# Mutating a nanobody against an Acinetobacter LprI-like protein

Our target is an Acinetobacter lysozyme inhibitor LprI-like N-terminal domain-containing protein.

Target sequence: MMKKSLLILTLAMSSEIYAAQICAKSANSFEATECLDKEVKRLRTELNTIYKKVYKQTEARKELDTAQKSWSNYKDQQCGDFVSVDSGYSPSTMIFNLDCQVTLLKQRIEFLKSL

Starting nanobody, numbered sequentially: QVQLVESGGGPVEAGGSLRLSCAASGRTSEIKAIAWFRQAPGKEREFLSVLYVKFGFTSIADSVKGRFTMSRDPAKITVYLQMNGLKPEDTAVYYCAALTSFGTFFDLEEEDIGDWGQGTQVTVSS

Computed backbone of the complex, before any changes:
């Protein structure tokens, strides 16, 4: 987000907040779920791109692969299994699942970019 | 692993109906959802529908909404695809698929799929 001057930096921070609120204009929970679903797909593509870049650059490919598999399993347990039980398998389960995935995907992408 | 067996395909006249079945076996407790896809000759595999087993959510692709419905047998890990008002363009191999990880809920992609069935042919004549 560092592009030009300190005055533009404030707008760049708003851009990151905009990404977190990309689905805020949804008219109802069904539209919010569809919007979050598309965001998860977009972030999975972004993760795959940065993962491949890191994979090619590192000598620690086996360790990276193991870490990524463990992270993927953690995501499924936290966003899938935990959220499903915690929400009582309600209709809101999908929104909570997808919101959880967006959060973890963004965190994983940012970490891999820092490598 | 999860094994999936489709049945109920075959020839049908335009305007007719078919009901496809998908029977799951193996490590069925790991199944989060069961989905239907189809592949027409020379085309990519197309998402049709998904049912999330425990909370009963279903999603149907726009291309078949209103004609196709998905249901399950709650006593078994068996799901059905009811296909009404069949058209020649519905001619394809129909696959059932199992998700053992959470992916997305609408317009599933093949990367979301853990296990595929062998497919069943549906042929709709004019």
């Amino acid at each position: 987000m560092m592009k030009k001057s300190l005055l533009i930096l404030t707008l760049a921070m708003s851009s990151e907040i905009y990404a977190a609120q990309i689905c805020a204009k949804s008219a109802n929970s069904f539209e919010a779920t569809e919007c979050l679903d598309k965001e998860v797909k977009r972030l999975r593509t972004e993760l795959n791109t940065i993962y491949k870049k890191v994979y090619k650059q590192t000598e620690a490919r086996k360790e990276l692969d193991t870490a990524q598999k463990s992270w993927s399993n953690y995501k499924d347990q936290q966003c899938g299994d935990f959220v499903s039980v915690d929400s009582g398998y309600s209709p809101s389960t999908m929104i909570f699942n997808l919101d959880c995935q967006v959060t973890l995907l963004k965190q994983r992408i940012e970490f891999l970019k820092s490598l | 692993q999860v094994q999936l067996v489709e049945s109920g395909g075959g020839p049908v006249e335009a305007g007719g109906s078919l009901r496809l079945s998908c029977a799951a076996s193996g490590r069925t407790s790991e199944i989060k959802a069961i989905a239907w896809f189809r592949q027409a000759p020379g085309k990519e595999r197309e998402f049709l529908s998904v049912l999330y087993v425990k909370f009963g959510f279903t999603s149907i692709a726009d291309s078949v909404k209103g004609r196709f419905t998905m249901s399950r047998d709650p006593a078994k890990i068996t799901v059905y695809l009811q296909m009404n008002g069949l058209k020649p363009e519905d001619t394809a191999v129909y696959y059932c698929a199992a998700l053992t990880s959470f992916g997305t809920f609408f317009d599933l992609e093949e990367e979301d799929i853990g296990d595929w069935g062998q497919g069943t042919q549906v042929t709709v004549s004019s």

Every structure and binding effect here is predicted by computation rather than measured.

## 1. F106W

We begin with F106W, predicted to bind far worse than the parent sequence. In the binder's CDR3 loop, Phe106 rests against target Phe30, Thr33, Glu34 and Asp37. Tryptophan leaves no reliable binding pose, perhaps because its larger ring fits poorly.

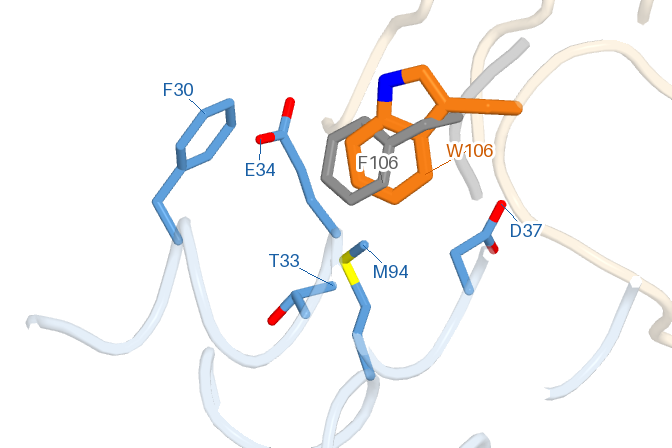
F106W near target Phe30, Thr33, Glu34 and Asp37, with the old side chain gray, the new orange and the target blue. Dashes in these pictures mark polar contacts in a single prediction; a bond that most other predictions lack is treated as absent in the text.

## 2. D112W

With D112W, the modelled association deteriorates sharply. Asp112 in CDR3 forms a salt bridge with target Arg44. Tryptophan offers no negative charge, which may be why the model cannot place this binder confidently.

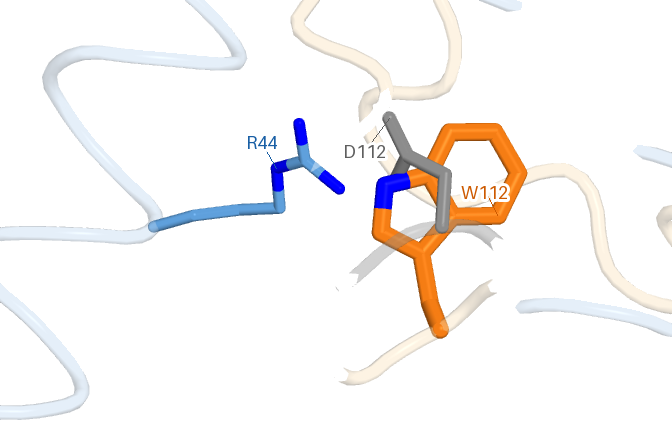
D112W laid onto the parent's pose, beside target Arg44.

## 3. T104I

Once T104I is in place, the binder is expected to hold far more loosely. Thr104 in CDR3 nestles against target Asp37, Val40 and Lys41. Isoleucine, larger and lacking the hydroxyl, may not suit this partly charged spot, and no convincing pose emerges.

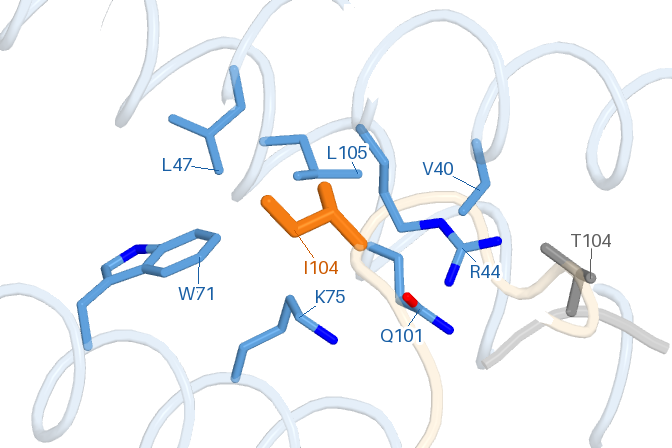
T104I laid onto the parent's pose, near target Val40, Arg44 and Gln101.

## 4. F105L

The F105L mutation decreases predicted affinity. Phe105 in CDR3 lies against target Met94, Asn97 and Leu98, while its backbone hydrogen-bonds to Asp37. Leucine is hydrophobic too, but probably covers less of that patch, and the pose becomes uncertain.

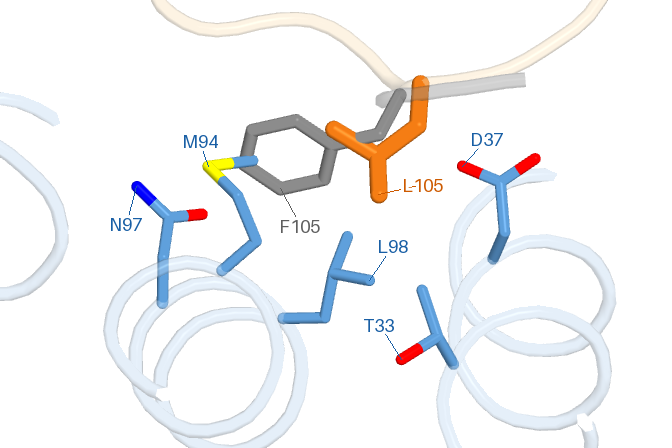
F105L among target Met94, Asn97 and Leu98.

## 5. K32P, F105L and F106L

Take K32P, F105L and F106L together: probably a far worse binder. Proline cannot make the salt bridge from CDR1's Lys32 to target Asp81, and two packing rings disappear as well. With no dependable pose, we cannot divide the blame.

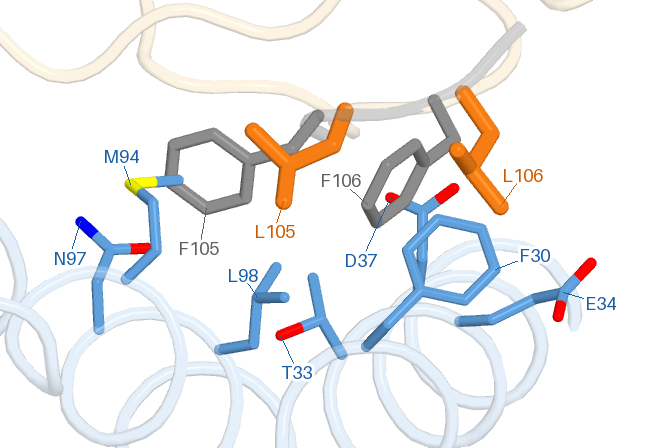
F105L and F106L near target Phe30, Asp37 and Met94.

## 6. F57R, F105M and F106Q

The design with F57R, F105M and F106Q is a much poorer predicted binder than the parent sequence. Phe57 in CDR2 touches target Met94, as Phe105 does. Three rings give way to flexible chains, one charged, which plausibly explains the lack of a settled pose.

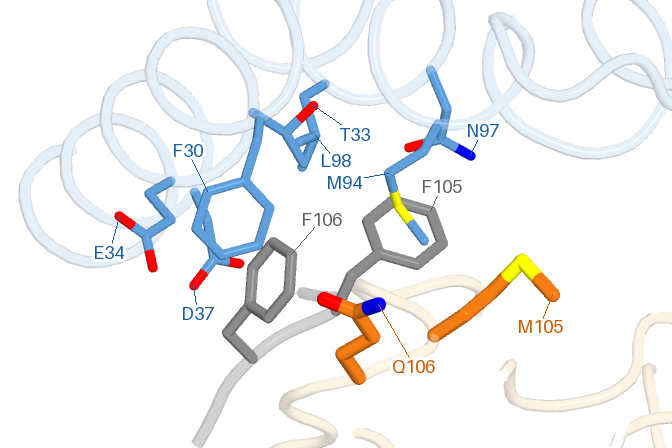
F105M and F106Q near target Phe30, Met94 and Leu98.

## 7. G103S

With G103S, computed binding falls steeply. Gly103 in CDR3 makes a backbone hydrogen bond to target Gln101. Serine could in principle keep that bond, so the contacts do not explain why the pose becomes unreliable.

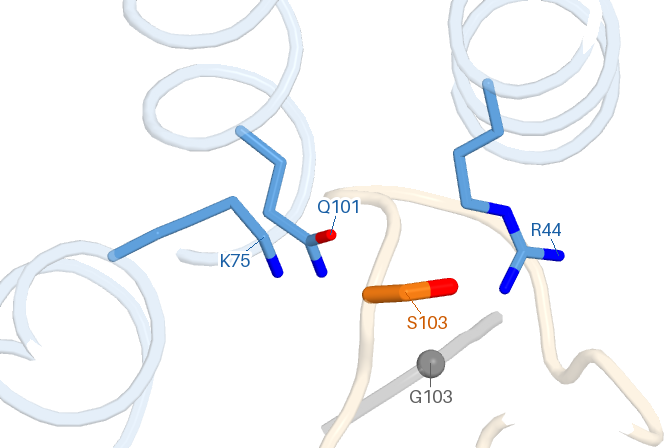
G103S laid onto the parent's pose, near target Arg44, Lys75 and Gln101.

## 8. F102L, F106V and D112G

Given F102L, F106V and D112G, the binder is predicted to attach far more loosely. CDR3 gives up the ring lying on target Gly80, the ring beside Phe30 and a salt bridge to Arg44. Any of these could matter, and no trustworthy pose remains.

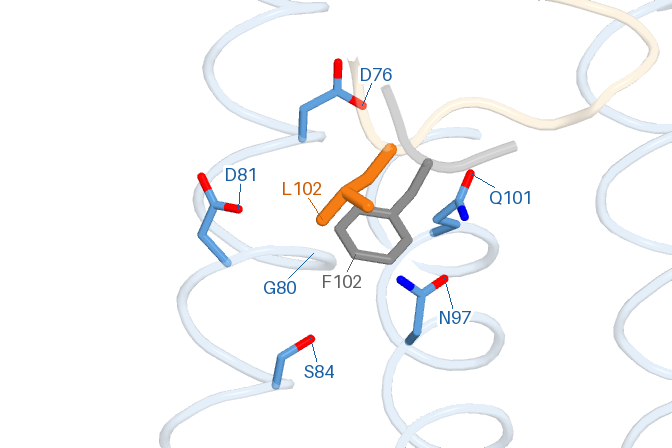
F102L laid onto the parent's pose, near target Asp76, Gly80 and Asp81.

## 9. F102Y

The F102Y mutation greatly increases predicted affinity, so this design becomes the parent sequence. Tyrosine lies on target Gly80 just as phenylalanine did, and glycine leaves room for a flat ring. The added hydroxyl may suit the polar surroundings, but no new contact accounts for the gain.

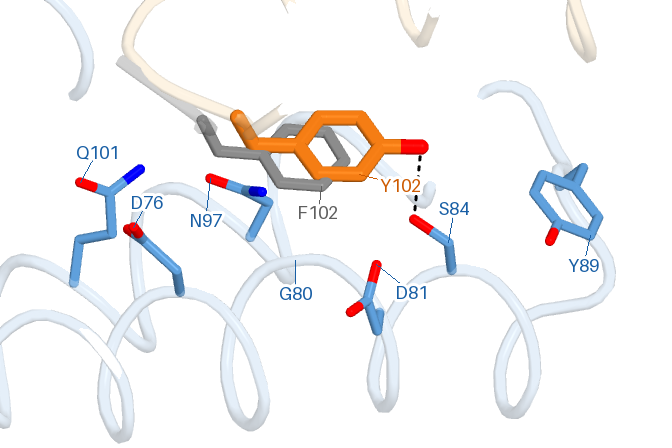
F102Y beside target Gly80, Asp81 and Ser84.

## 10. F55L, S101N and F105L

Now F55L, S101N and F105L: probably a much worse binder than our new parent. In CDR2, position 55 trades target Tyr89 for Thr93 while keeping Met94. Asn101 in CDR3 touches target Asp76, as serine did. Leu105 loses target Asn97, consistent with F105L's earlier cost, though the effects are entangled.

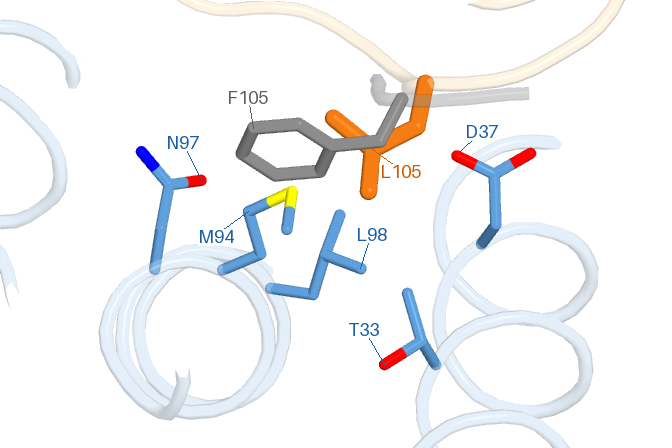
F105L near target Met94, Asn97 and Leu98.

## 11. F57Y

The F57Y design is modelled as a far worse binder than the parent sequence. Tyrosine still touches target Met94, and binder residues 101 and 102 gain hydrogen bonds. However, Phe55 leaves target Tyr89, and the backbone at 106 and 107 releases target Lys41. The hydroxyl may nudge the whole binder aside.

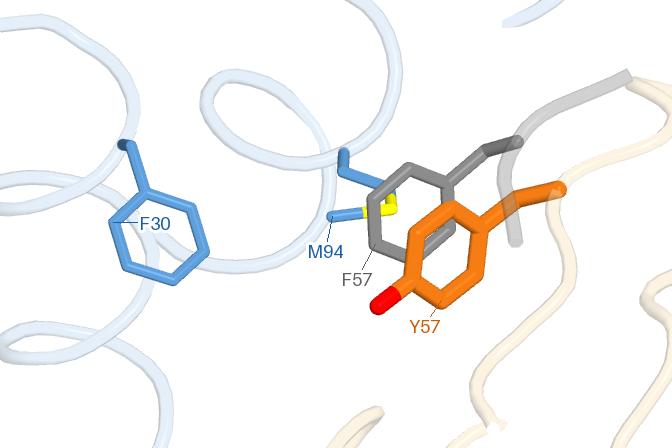
F57Y beside target Phe30 and Met94.

## 12. Y52W

With Y52W, the predicted association improves, and we carry it forward. Neither residue at this CDR2 position steadily touches the target, so the effect is presumably indirect. Binder Tyr102 gains a backbone hydrogen bond to target Lys75. Binder Asp107 forms a salt bridge with Lys41, though it approaches the like-charged Asp37. Both backbone bonds to Lys41 go, as does binder Glu109's bridge to Arg44.

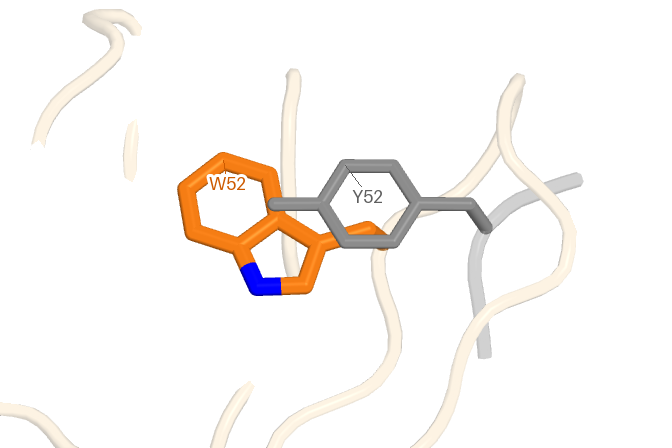
Y52W, with no target residue close enough to draw.

## 13. F55Y, Y102T and F106S

Once F55Y, Y102T and F106S are introduced, the expected grip is far looser. Phe55, which meets target Tyr89, Ser90 and Met94, gains a hydroxyl. More suggestively, small polar residues replace the rings on target Gly80 and Phe30. The model finds no secure pose.

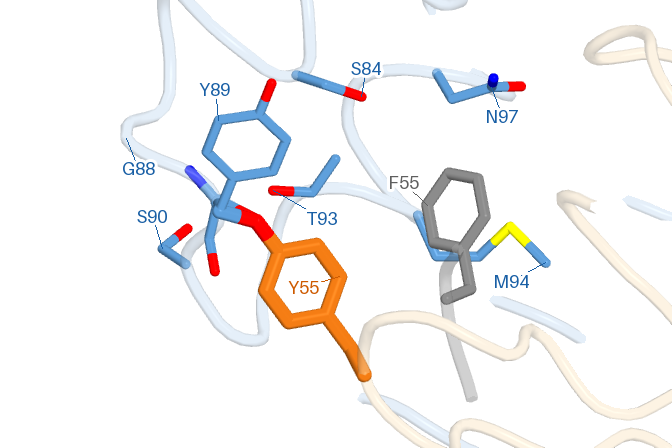
F55Y near target Tyr89, Ser90 and Met94.

## 14. F55L

By itself, F55L leaves predicted affinity about the same, and we keep the parent sequence. Leucine keeps target Met94 and exchanges Tyr89 and Ser90 for Thr93, while binder Asp107 moves away from Asp37. Apparently this position does not need a ring.

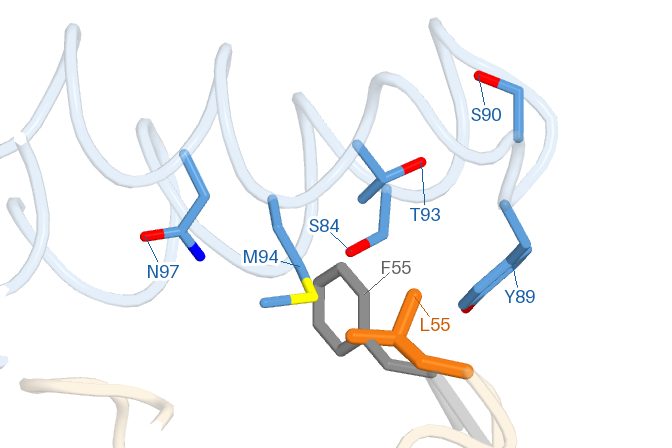
F55L near target Tyr89, Thr93 and Met94.

## 15. S101T

Next, S101T: probably a worse binder. In this parent, Ser101 hydrogen-bonds to target Asp76, whereas threonine merely touches it. The extra methyl may turn the hydroxyl away from its partner.

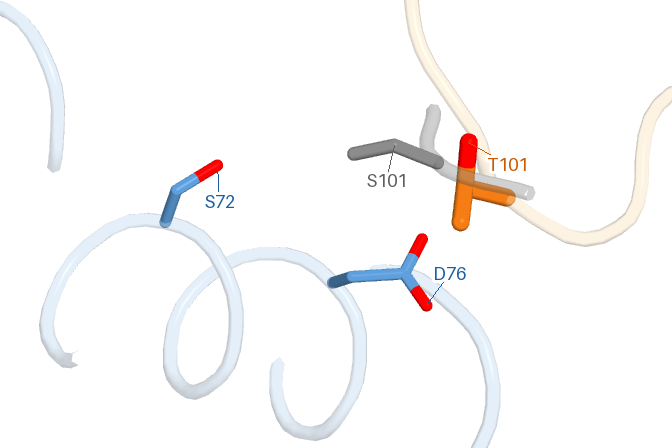
S101T beside target Ser72 and Asp76.

## 16. F55L, G103Q and E109L

The design with F55L, G103Q and E109L is predicted to bind better and becomes the parent sequence. Gln103 keeps the backbone bond to target Gln101 and adds a hydrogen bond to Asp76, perhaps through a reach that serine lacks. In CDR3, Leu109 replaces a salt bridge to target Lys41 with packing, while Leu55 meets Tyr89 and Thr93.

Elsewhere, binder Phe57 reaches target Phe30 and both backbone bonds to Lys41 return, though Tyr102 loses its own to Lys75 and Asp76. F55L alone was neutral, which points toward the other two mutations without separating them.

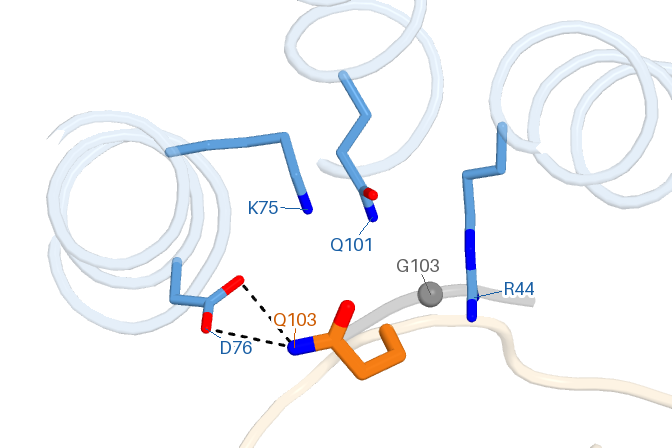
G103Q among target Lys75, Asp76 and Gln101.

## 17. K54V, D107Y and L109Y

With K54V, D107Y and L109Y, the modelled association weakens. Val54 in CDR2 still meets target Tyr89, and Tyr109 still meets Lys41. But Tyr107 only grazes Asp37, and Leu55 leaves Tyr89. Both backbone bonds to Lys41 vanish, and a new salt bridge to it from binder Glu111 apparently fails to compensate.

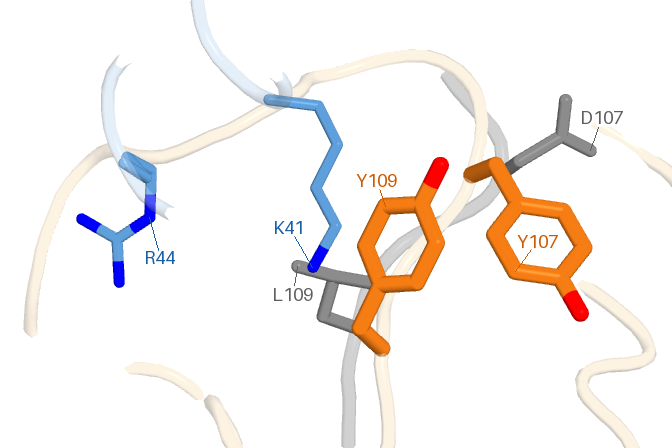
D107Y and L109Y near target Lys41 and Arg44.

## 18. F57A, T104D and L109I

Carrying F57A, T104D and L109I, the binder is predicted to hold far more loosely. Ala57 loses target Phe30 and scarcely reaches Met94, while Ile109 leaves Lys41 and just brushes Arg44. Asp104 bridges to Arg44, but binder Glu111 loses its bridge there, and the new charge sits near target Asp37. Lost packing and repulsion probably both contribute.

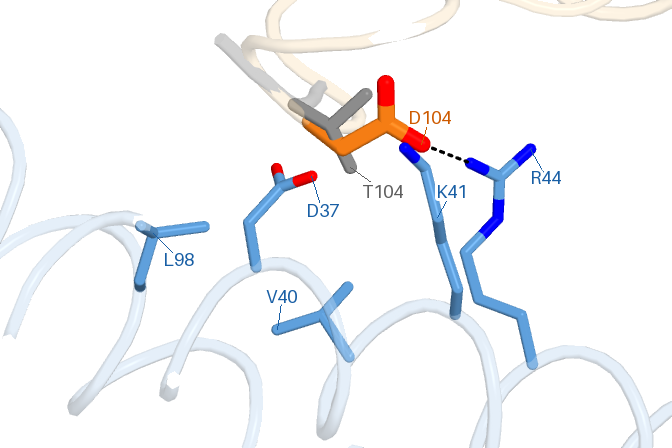
T104D among target Asp37, Val40, Lys41 and Arg44.

## What the target wants

Our best is design 16, carrying Y52W, F55L, F102Y, G103Q and E109L. It is predicted to bind far better than the starting nanobody, with a confidently modelled interface.

Final sequence: QVQLVESGGGPVEAGGSLRLSCAASGRTSEIKAIAWFRQAPGKEREFLSVLWVKLGFTSIADSVKGRFTMSRDPAKITVYLQMNGLKPEDTAVYYCAALTSYQTFFDLLEEDIGDWGQGTQVTVSS

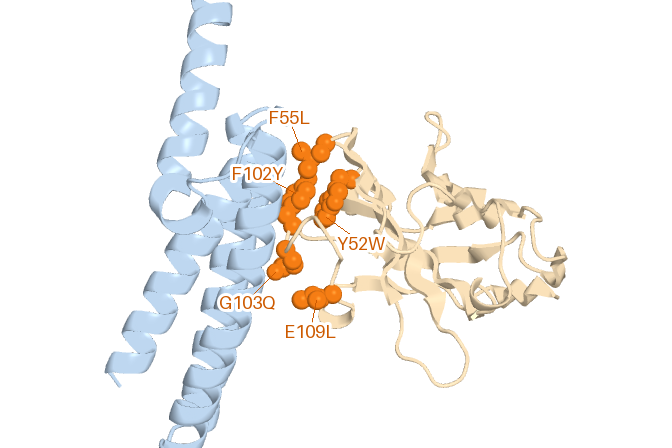
The final complex, with the target pale blue, the binder pale orange and mutated side chains as orange spheres.

The predictions favor a CDR3 that lays rings on the target's helices: Tyr102 on Gly80, Phe105 on Met94 and Leu98, and Phe106 beside Phe30. In CDR2, they favor Phe57 against Met94 and tryptophan at 52, while 55 accepts leucine or phenylalanine.

Around these, they favor the binder's compact Thr104, Ser101 over threonine and, in the combination tested, Gln103 and Leu109. The best design also pairs binder Lys32 with target Asp81, and binder Glu111 and Asp112 with Arg44, while the backbone at 106 and 107 holds Lys41.

They disfavor replacing the phenylalanines at 105 and 106, adding a hydroxyl at 57, serine at 103, isoleucine at 104, tryptophan at 112 and, less certainly, an acid at 104 beside target Asp37.